# Side-chain replacements in a minibinder against a halobacterial PAS fold protein

A tyrosine on a target loop was the most distinctive residue of the binding site, approached in the starting model by two binder helices and the loop between them. The target was a PAS fold domain-containing protein from Halobacteria, and the binder was a 65-residue minibinder. All complexes were modeled, and all binding outcomes were predicted from them rather than measured.

Target sequence: MDRGPTPRPELRAALREALTADRGSFRDSVDRLASEYDFDAQRLGADPETFDPPAAVAPLDVSDREPVWRAWMLAEAPLGVVVAGAAYHDNPVLYANRATRRLTGHSLAALWGENLRRLQGPGTDGAAVDTLRNALRNWNGVTVELRNYRADGTPFTNRVTLVPSPGDDGTVRHWFGLQAAVPAD

Starting binder sequence: MTKEELKKLVDRKLHKLLNALSQYGIYFSRKIVRAMDEYFTNNLEAFEKFEKFVEEYVKEEKKKR

Predicted structure:
Amino acid sequence: MDRGPTPRPELRAALREALTADRGSFRDSVDRLASEYDFDAQRLGADPETFDPPAAVAPLDVSDREPVWRAWMLAEAPLGVVVAGAAYHDNPVLYANRATRRLTGHSLAALWGENLRRLQGPGTDGAAVDTLRNALRNWNGVTVELRNYRADGTPFTNRVTLVPSPGDDGTVRHWFGLQAAVPAD
Amino acid sequence: MTKEELKKLVDRKLHKLLNALSQYGIYFSRKIVRAMDEYFTNNLEAFEKFEKFVEEYVKEEKKKR
């Protein structure tokens, strides 16, 4: 059984806060968290406008560069990080970090453009799905736990935090997802 | 109002309308949204009719709950 690392609750909360901060504060937070949680921060020197995204997600629309750059800077964080587009595009995945790919068993290419409901299955609780849908509708963050399935069919309980990413005009055109396997109950 | 200011206004309003429609399982490709942005920026009468349509659609869908 492949169960990704059990995340510390402090890292989830810190990333939720960092992802909603301005660019400079986000950068400072990643620098601090990389030291605290001992993950690679080589990418701190890259800018959203010029960084070289993975081939599987390139080329990026201009409006996607900053949100994808934020998730890409967290490539080696020990918590799953996904960035997706707007709800009216059905929240297509634009990037998923290494922890997400290890947790789900899906490659970046397999996830790209897909809605993460593909991780759901027969044992997924409809009430948890409704809670996620309501958050997407209302542009609110939320944390829920729901049954997901790895690429090989192995079930796990995914603790998911949705983080809305508003543009300058307040409209939410991107979403971050923070993910980790937790013990079932 | 400049053309660029009008484009930003239409774009912002359009995204809010499309988000409302997505609540009822109606999704749009990026290509279609770009076409809608361009068309409505150049035809405000059509955009106002679309706004009214979405408002009525949402109103009718809420009655089904």

That tyrosine, Y88, shared its loop with target A87, H89 and D90. Each candidate was made from, and compared with, the parent sequence, meaning the best design up to that point.

## 1. H15E

Binder H15, in the first helix, hydrogen-bonded to target Y88 and R173 and lay against both. With glutamate in its place, computed binding went down sharply, and the replacement was discarded. The candidate had no reliably modeled binding mode. Glutamate might have paired with R173, but its charge was apparently no substitute for histidine's packing and ability to donate a hydrogen bond.

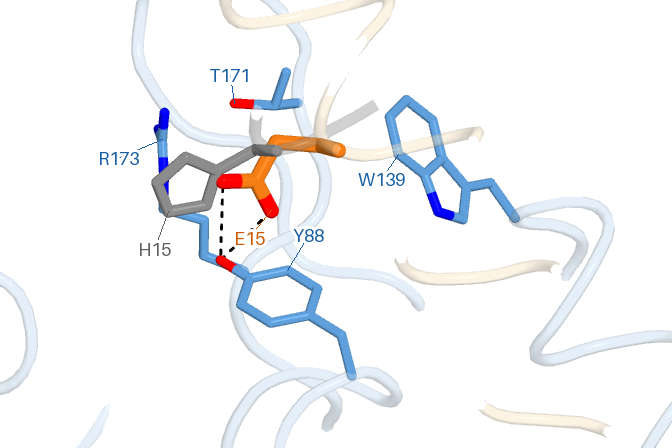
H15E near target Y88, W139 and R173, with the old side chain in gray, the new one in orange and target residues in blue. Throughout, dashed lines are the polar contacts of just the one model drawn; some don't hold up in repeat predictions, and the text doesn't count them.

## 2. N19Y/R34M

Binder N19, in the first helix, rested on target W139 and hydrogen-bonded to it, while R34, in the second helix, only grazed target D61. The candidate underperformed the parent sequence in silico by a wide margin and was dropped. Its placement on the target was uncertain. Tyrosine may have been too large for the space beside W139, although neither replacement was tested alone.

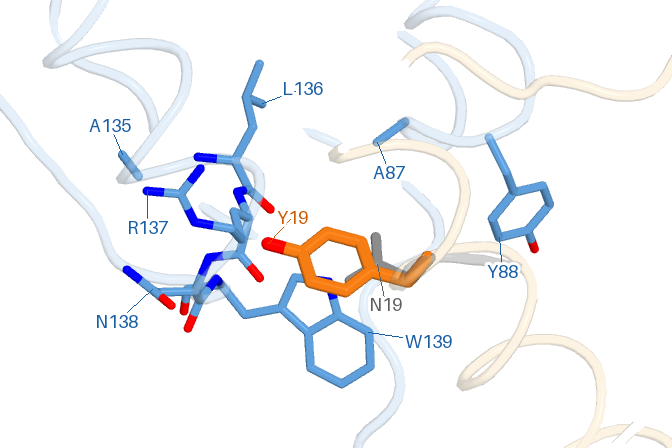
N19Y laid onto the pose of the parent sequence, near target Y88, R137 and W139.

## 3. L18F/F28Y

Binder L18 leaned on target Y88 from the first helix, and the backbone of binder loop residue F28 hydrogen-bonded to target H89 and the Y88 backbone. Computed binding went down, so the parent sequence stayed. No dependable complex emerged. Both replacements added bulk near Y88, and either could have disturbed the fit.

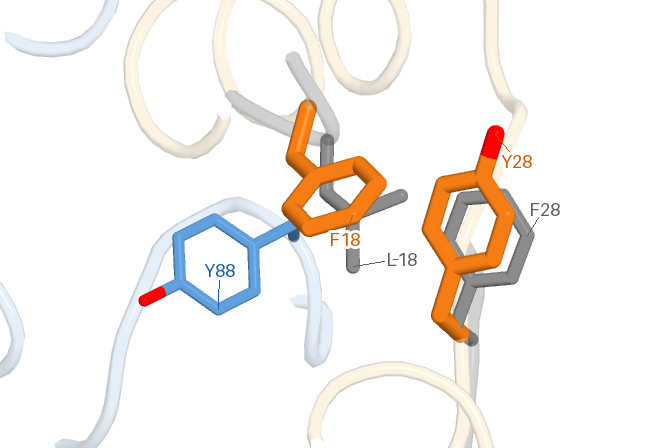
L18F and F28Y beside target Y88.

## 4. R30K

From the second helix, binder R30 formed salt bridges with target D61 and D64 and lay against H89. The lysine candidate outperformed the starting design in silico and became the parent sequence. K30 kept the same salt bridges and packing, as expected for a positive side chain facing an acidic patch. The contacts did not explain the gain, though the slimmer lysine may have fitted more easily.

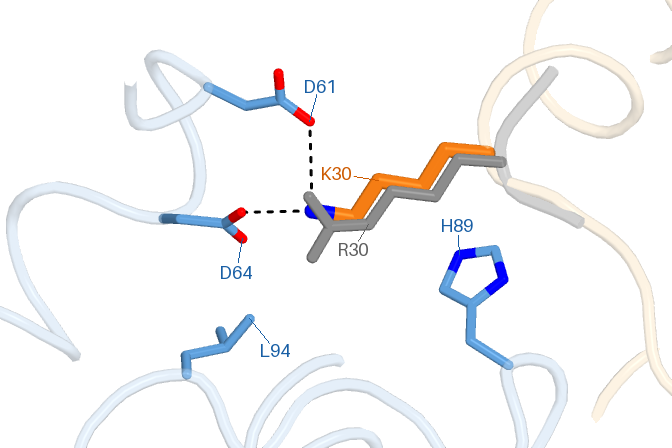
R30K with target D61, D64 and H89.

## 5. D11W/H15Q

Binder D11, in the first helix, formed a salt bridge with target R173 but sat near the like charge of D169. Binder H15 hydrogen-bonded to target Y88 and touched both Y88 and R173. Computed binding was essentially unchanged, and the parent sequence was retained.

W11 hydrogen-bonded to target D169 and lay against R173, while Q15 kept the histidine's contacts and also reached target W139 and T171. Elsewhere, binder V33 gained contact with target Y88, and binder N19 lost its hydrogen bond to W139. Glutamine, a neutral donor and acceptor, plausibly stood in for histidine, although opposing effects of the two replacements could have canceled.

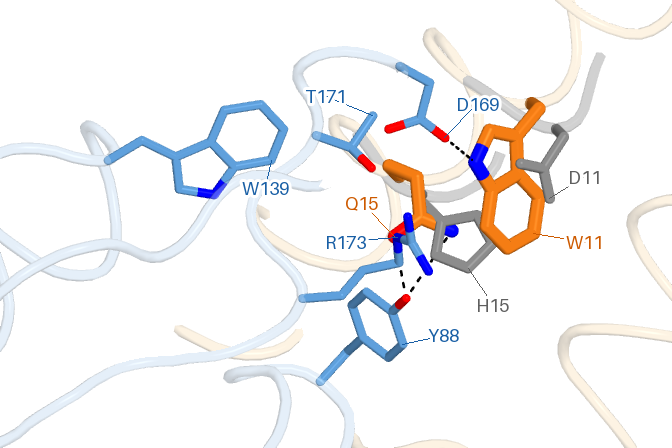
D11W and H15Q with target Y88, W139, D169 and R173.

## 6. S22M/K30L

Binder S22, late in the first helix, sat against target A87 and Y88, and binder K30 paired with target D61 and D64. Replacing both sent computed binding far down, and neither change was kept. The complex could not be modeled with confidence. Leucine could not form salt bridges, and methionine may have crowded the target loop, so either could have caused the loss.

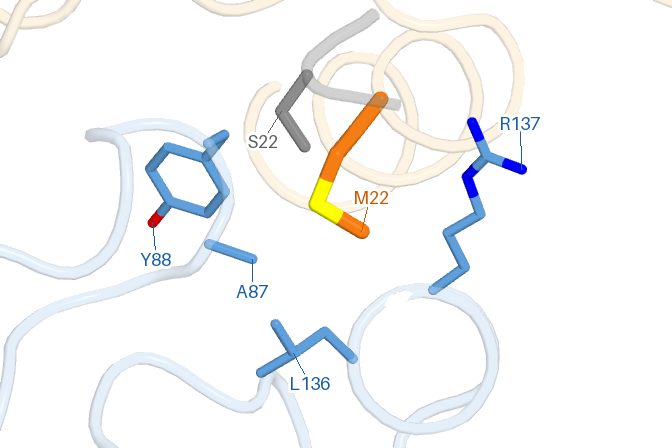
S22M near target A87, Y88, L136 and R137.

## 7. Y27G/R34Y

Binder loop residue Y27 lay against target Y88 and D90 and hydrogen-bonded to D90, whereas binder R34 scarcely reached target D61. In silico, this candidate underperformed badly and was set aside. It had no well-defined position on the target. Glycine removed the ring and probably loosened the loop, but a contribution from R34Y could not be excluded.

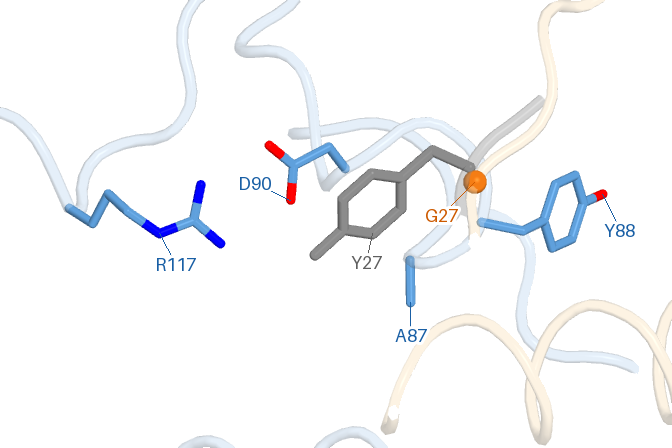
Y27G with target A87, Y88, D90 and R117.

## 8. N19H/S29T

In the parent sequence, N19 hydrogen-bonded to the backbone of target R137 and to W139, on which it also rested. Binder loop residue S29 only brushed target H89. Computed binding went up, and both replacements were carried forward.

H19 preserved the asparagine's contacts and added packing against R137. T29 remained marginal, and binder K16 lost contact with W139. A compact ring that retained hydrogen bonding offered a plausible explanation, but its effect was not separated from that of S29T.

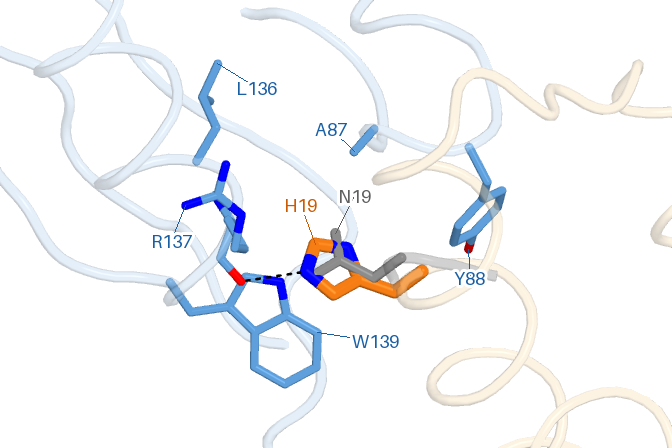
N19H near target Y88, R137 and W139.

## 9. K16N/Y27W

Binder K16 touched target T171 from the first helix, and binder Y27 lay against target Y88 and D90. The candidate greatly underperformed in silico and was not retained. N16 made only glancing contact with target W139 and T171, while W27 kept the tyrosine's packing partners. The shorter reach at position 16 or a poorer fit of the larger ring at position 27 may have been responsible.

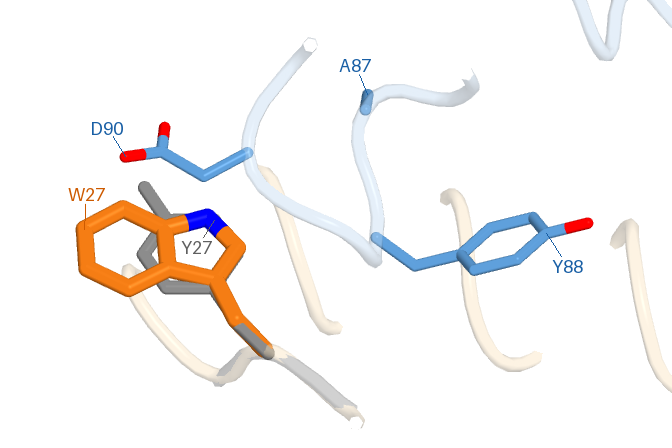
Y27W beside target A87, Y88 and D90.

## 10. H15P/V33W

Binder H15 hydrogen-bonded to target Y88 and R173, and binder V33 met target Y88 and H89 from the second helix. Computed binding went down steeply, leaving the parent sequence in place. No trustworthy arrangement of the two chains was obtained. Proline lacked histidine's hydrogen-bonding groups and probably distorted the helix, while tryptophan may have overfilled the valine's space.

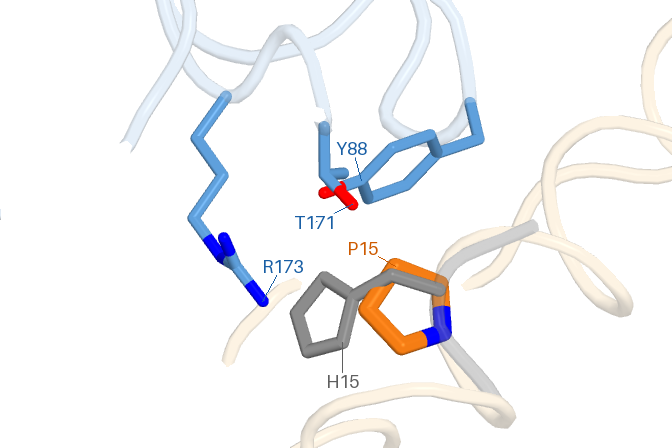
H15P with target Y88, T171 and R173.

## 11. L18V

This candidate shortened binder L18, which rested against target Y88. It underperformed heavily in silico and was discarded. Although its contacts could not be assigned reliably, the single replacement showed that the position was sensitive. Valine may have fallen short of the tyrosine ring, and its branching near the backbone generally suits a helix less well than leucine's shape.

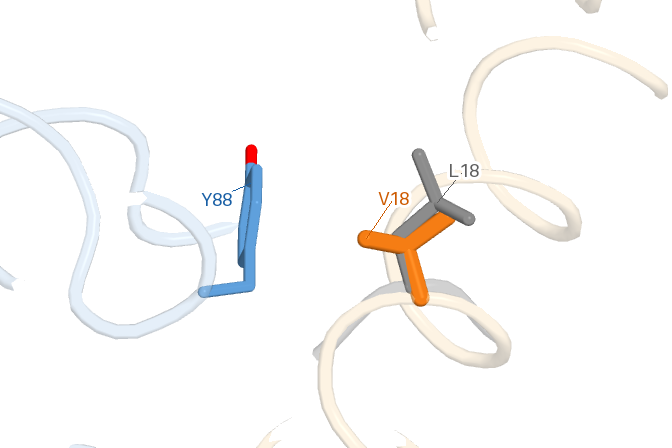
L18V beside target Y88.

## 12. R12Q/K30Y

Binder R12, in the first helix, touched target D169 and hydrogen-bonded to its backbone. Binder K30 bridged to target D61 and D64 while lying against H89. With both replaced, computed binding went far down, and the candidate was dropped.

Q12 still touched D169 and Y30 still touched H89, but the backbone hydrogen bond and the salt bridges were gone. Packing alone apparently could not make up for removing positive charges near acidic residues, though each position's share was unresolved.

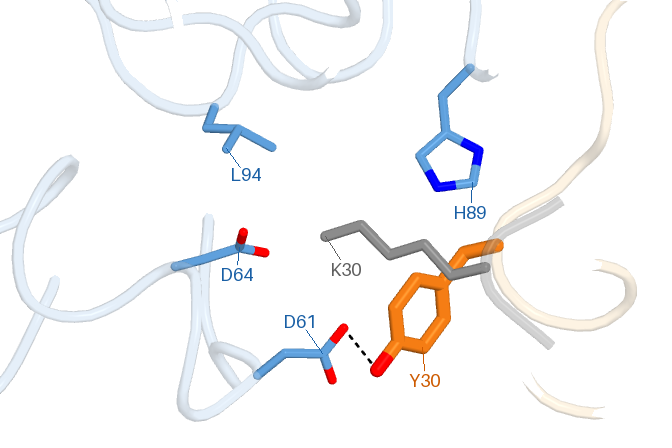
K30Y with target D61, D64 and H89.

## 13. H15L/K16Q

Binder H15 made both hydrogen bonds and packing contacts with target Y88 and R173, and its neighbor K16 touched target T171. The result was a large underperformance in silico, and neither replacement was adopted. The binding geometry was uncertain. Leucine offered bulk without side-chain hydrogen bonds, consistent with a need for a polar donor at position 15, although K16Q may also have contributed.

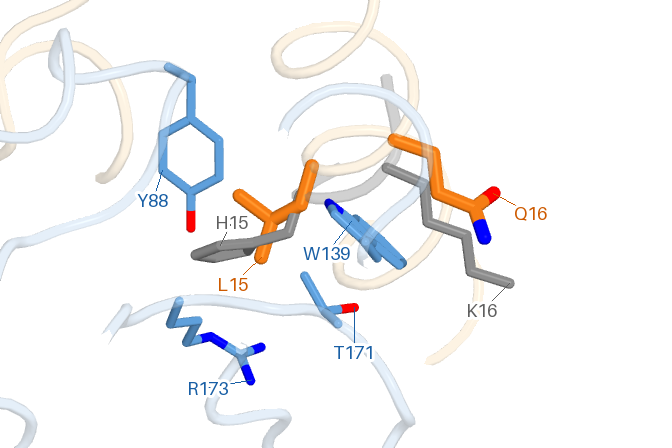
H15L and K16Q near target Y88, W139, T171 and R173.

## 14. R12K/Q23F

Binder R12 contacted target D169 and hydrogen-bonded to its backbone, while Q23, near the end of the same helix, rested on target R137. This candidate outperformed in silico and became the new parent sequence.

K12 reproduced the arginine's contacts and kept its charge, and F23 lay against target R133 as well as R137. An aromatic face can pack well on arginine side chains, so the broader contact may have helped, but neither replacement was isolated.

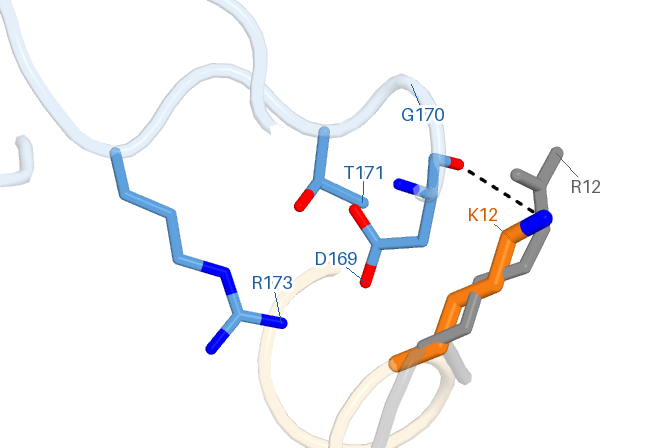
R12K with target D169, T171 and R173.

## 15. S22R

Arginine replaced the small binder S22, which sat against target A87 and Y88. Computed binding went down markedly, and serine was retained. The candidate yielded no convincing complex. A long, charged side chain probably could not be accommodated so close to the target loop, in keeping with the crowding suspected for S22M.

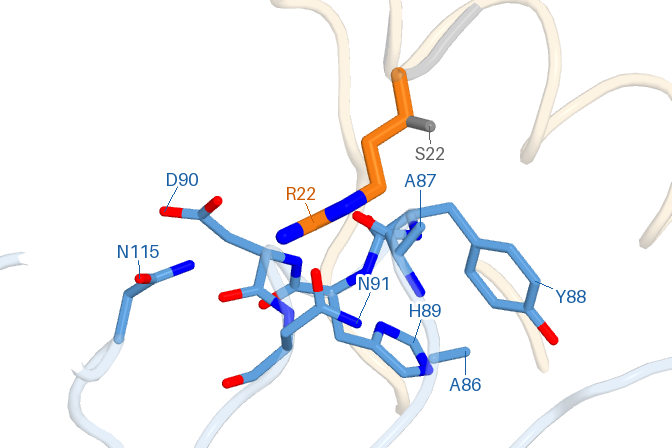
S22R laid onto the pose of the parent sequence, near target A87, Y88, H89 and D90.

## 16. F28Y

Binder F28, whose backbone hydrogen-bonded to target Y88 and H89, was now replaced alone. The candidate underperformed in silico and was not kept.

Y28 preserved those bonds and added packing on Y88. Binder F23 gained contact with target A87, and binder H15 gained a hydrogen bond to R173. However, H15 lost its contacts with target W139 and T171 and its hydrogen bond to the V172 backbone. The added hydroxyl may therefore have shifted how the binder sat. F28Y could likewise have contributed to the loss in candidate 3, leaving the effect of L18F unknown.

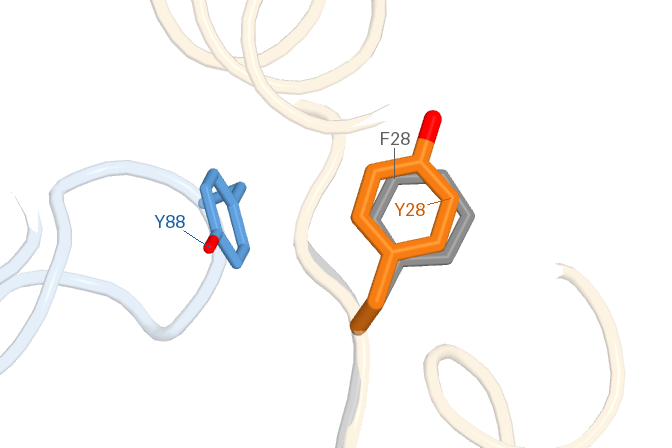
F28Y beside target Y88.

## 17. D11L/S22F

Binder D11 paired with target R173 near D169, and binder S22 touched target A87 and Y88. Computed binding went down by a large margin, and the parent sequence stood.

L11 touched D169 but could not form the salt bridge, and F22 still met A87 and Y88. Binder K12 lost its hold on D169, and binder H15 lost its bond to the target V172 backbone. New contacts joined binder K12, K16 and D37 to target T171, W139 and R173, respectively. This pattern suggested a displaced binder, owing to bulk at position 22, the lost salt bridge or both.

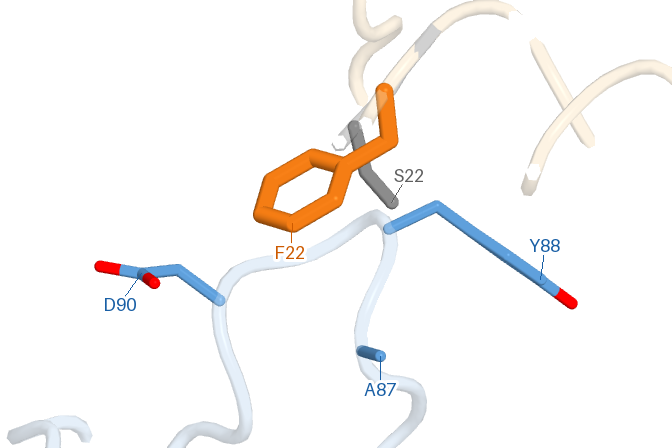
S22F with target A87, Y88 and D90.

## The final design and the target's preferences

Candidate 14 was the best design overall. It carried R12K/N19H/Q23F/S29T/R30K, far outperformed the starting design in silico and had a confidently predicted interface.

Final binder sequence: MTKEELKKLVDKKLHKLLHALSFYGIYFTKKIVRAMDEYFTNNLEAFEKFEKFVEEYVKEEKKKR

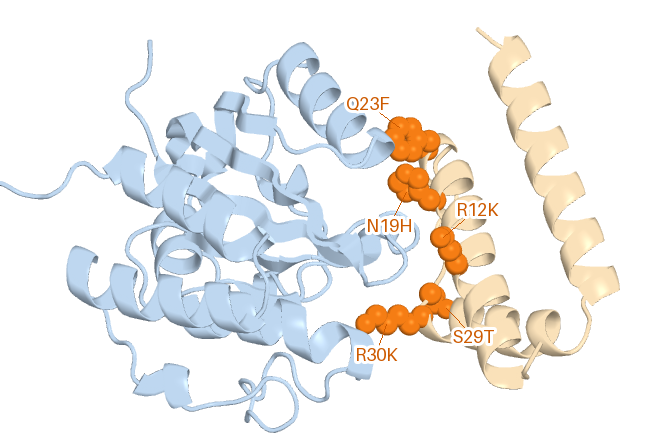
The whole final complex, with the target in pale blue, the binder in pale orange and side chains that differ from the start as orange spheres.

The predictions favored a binder that fitted closely around target Y88, using leucine at position 18, a small residue such as serine at 22, tyrosine at 27, valine at 33 and backbone hydrogen bonds from phenylalanine at 28. They also favored histidine at 15, where glutamine appeared tolerable alongside D11W. The evidence for positions 27 and 33 came only from paired replacements.

Around this center, the predictions favored positive charge facing target D61 and D64, with lysine ahead of arginine at binder position 30. Paired replacements further supported lysine at 12 near target D169, a compact hydrogen-bonding ring at 19 beside W139, and phenylalanine at 23 against R133 and R137. The predictions argued against bulk at 22, valine at 18, tyrosine at 28 and glutamate at 15. With less certainty, they also disfavored proline or leucine at 15, tyrosine at 19, glycine or tryptophan at 27, and any loss of the positive charge at 30.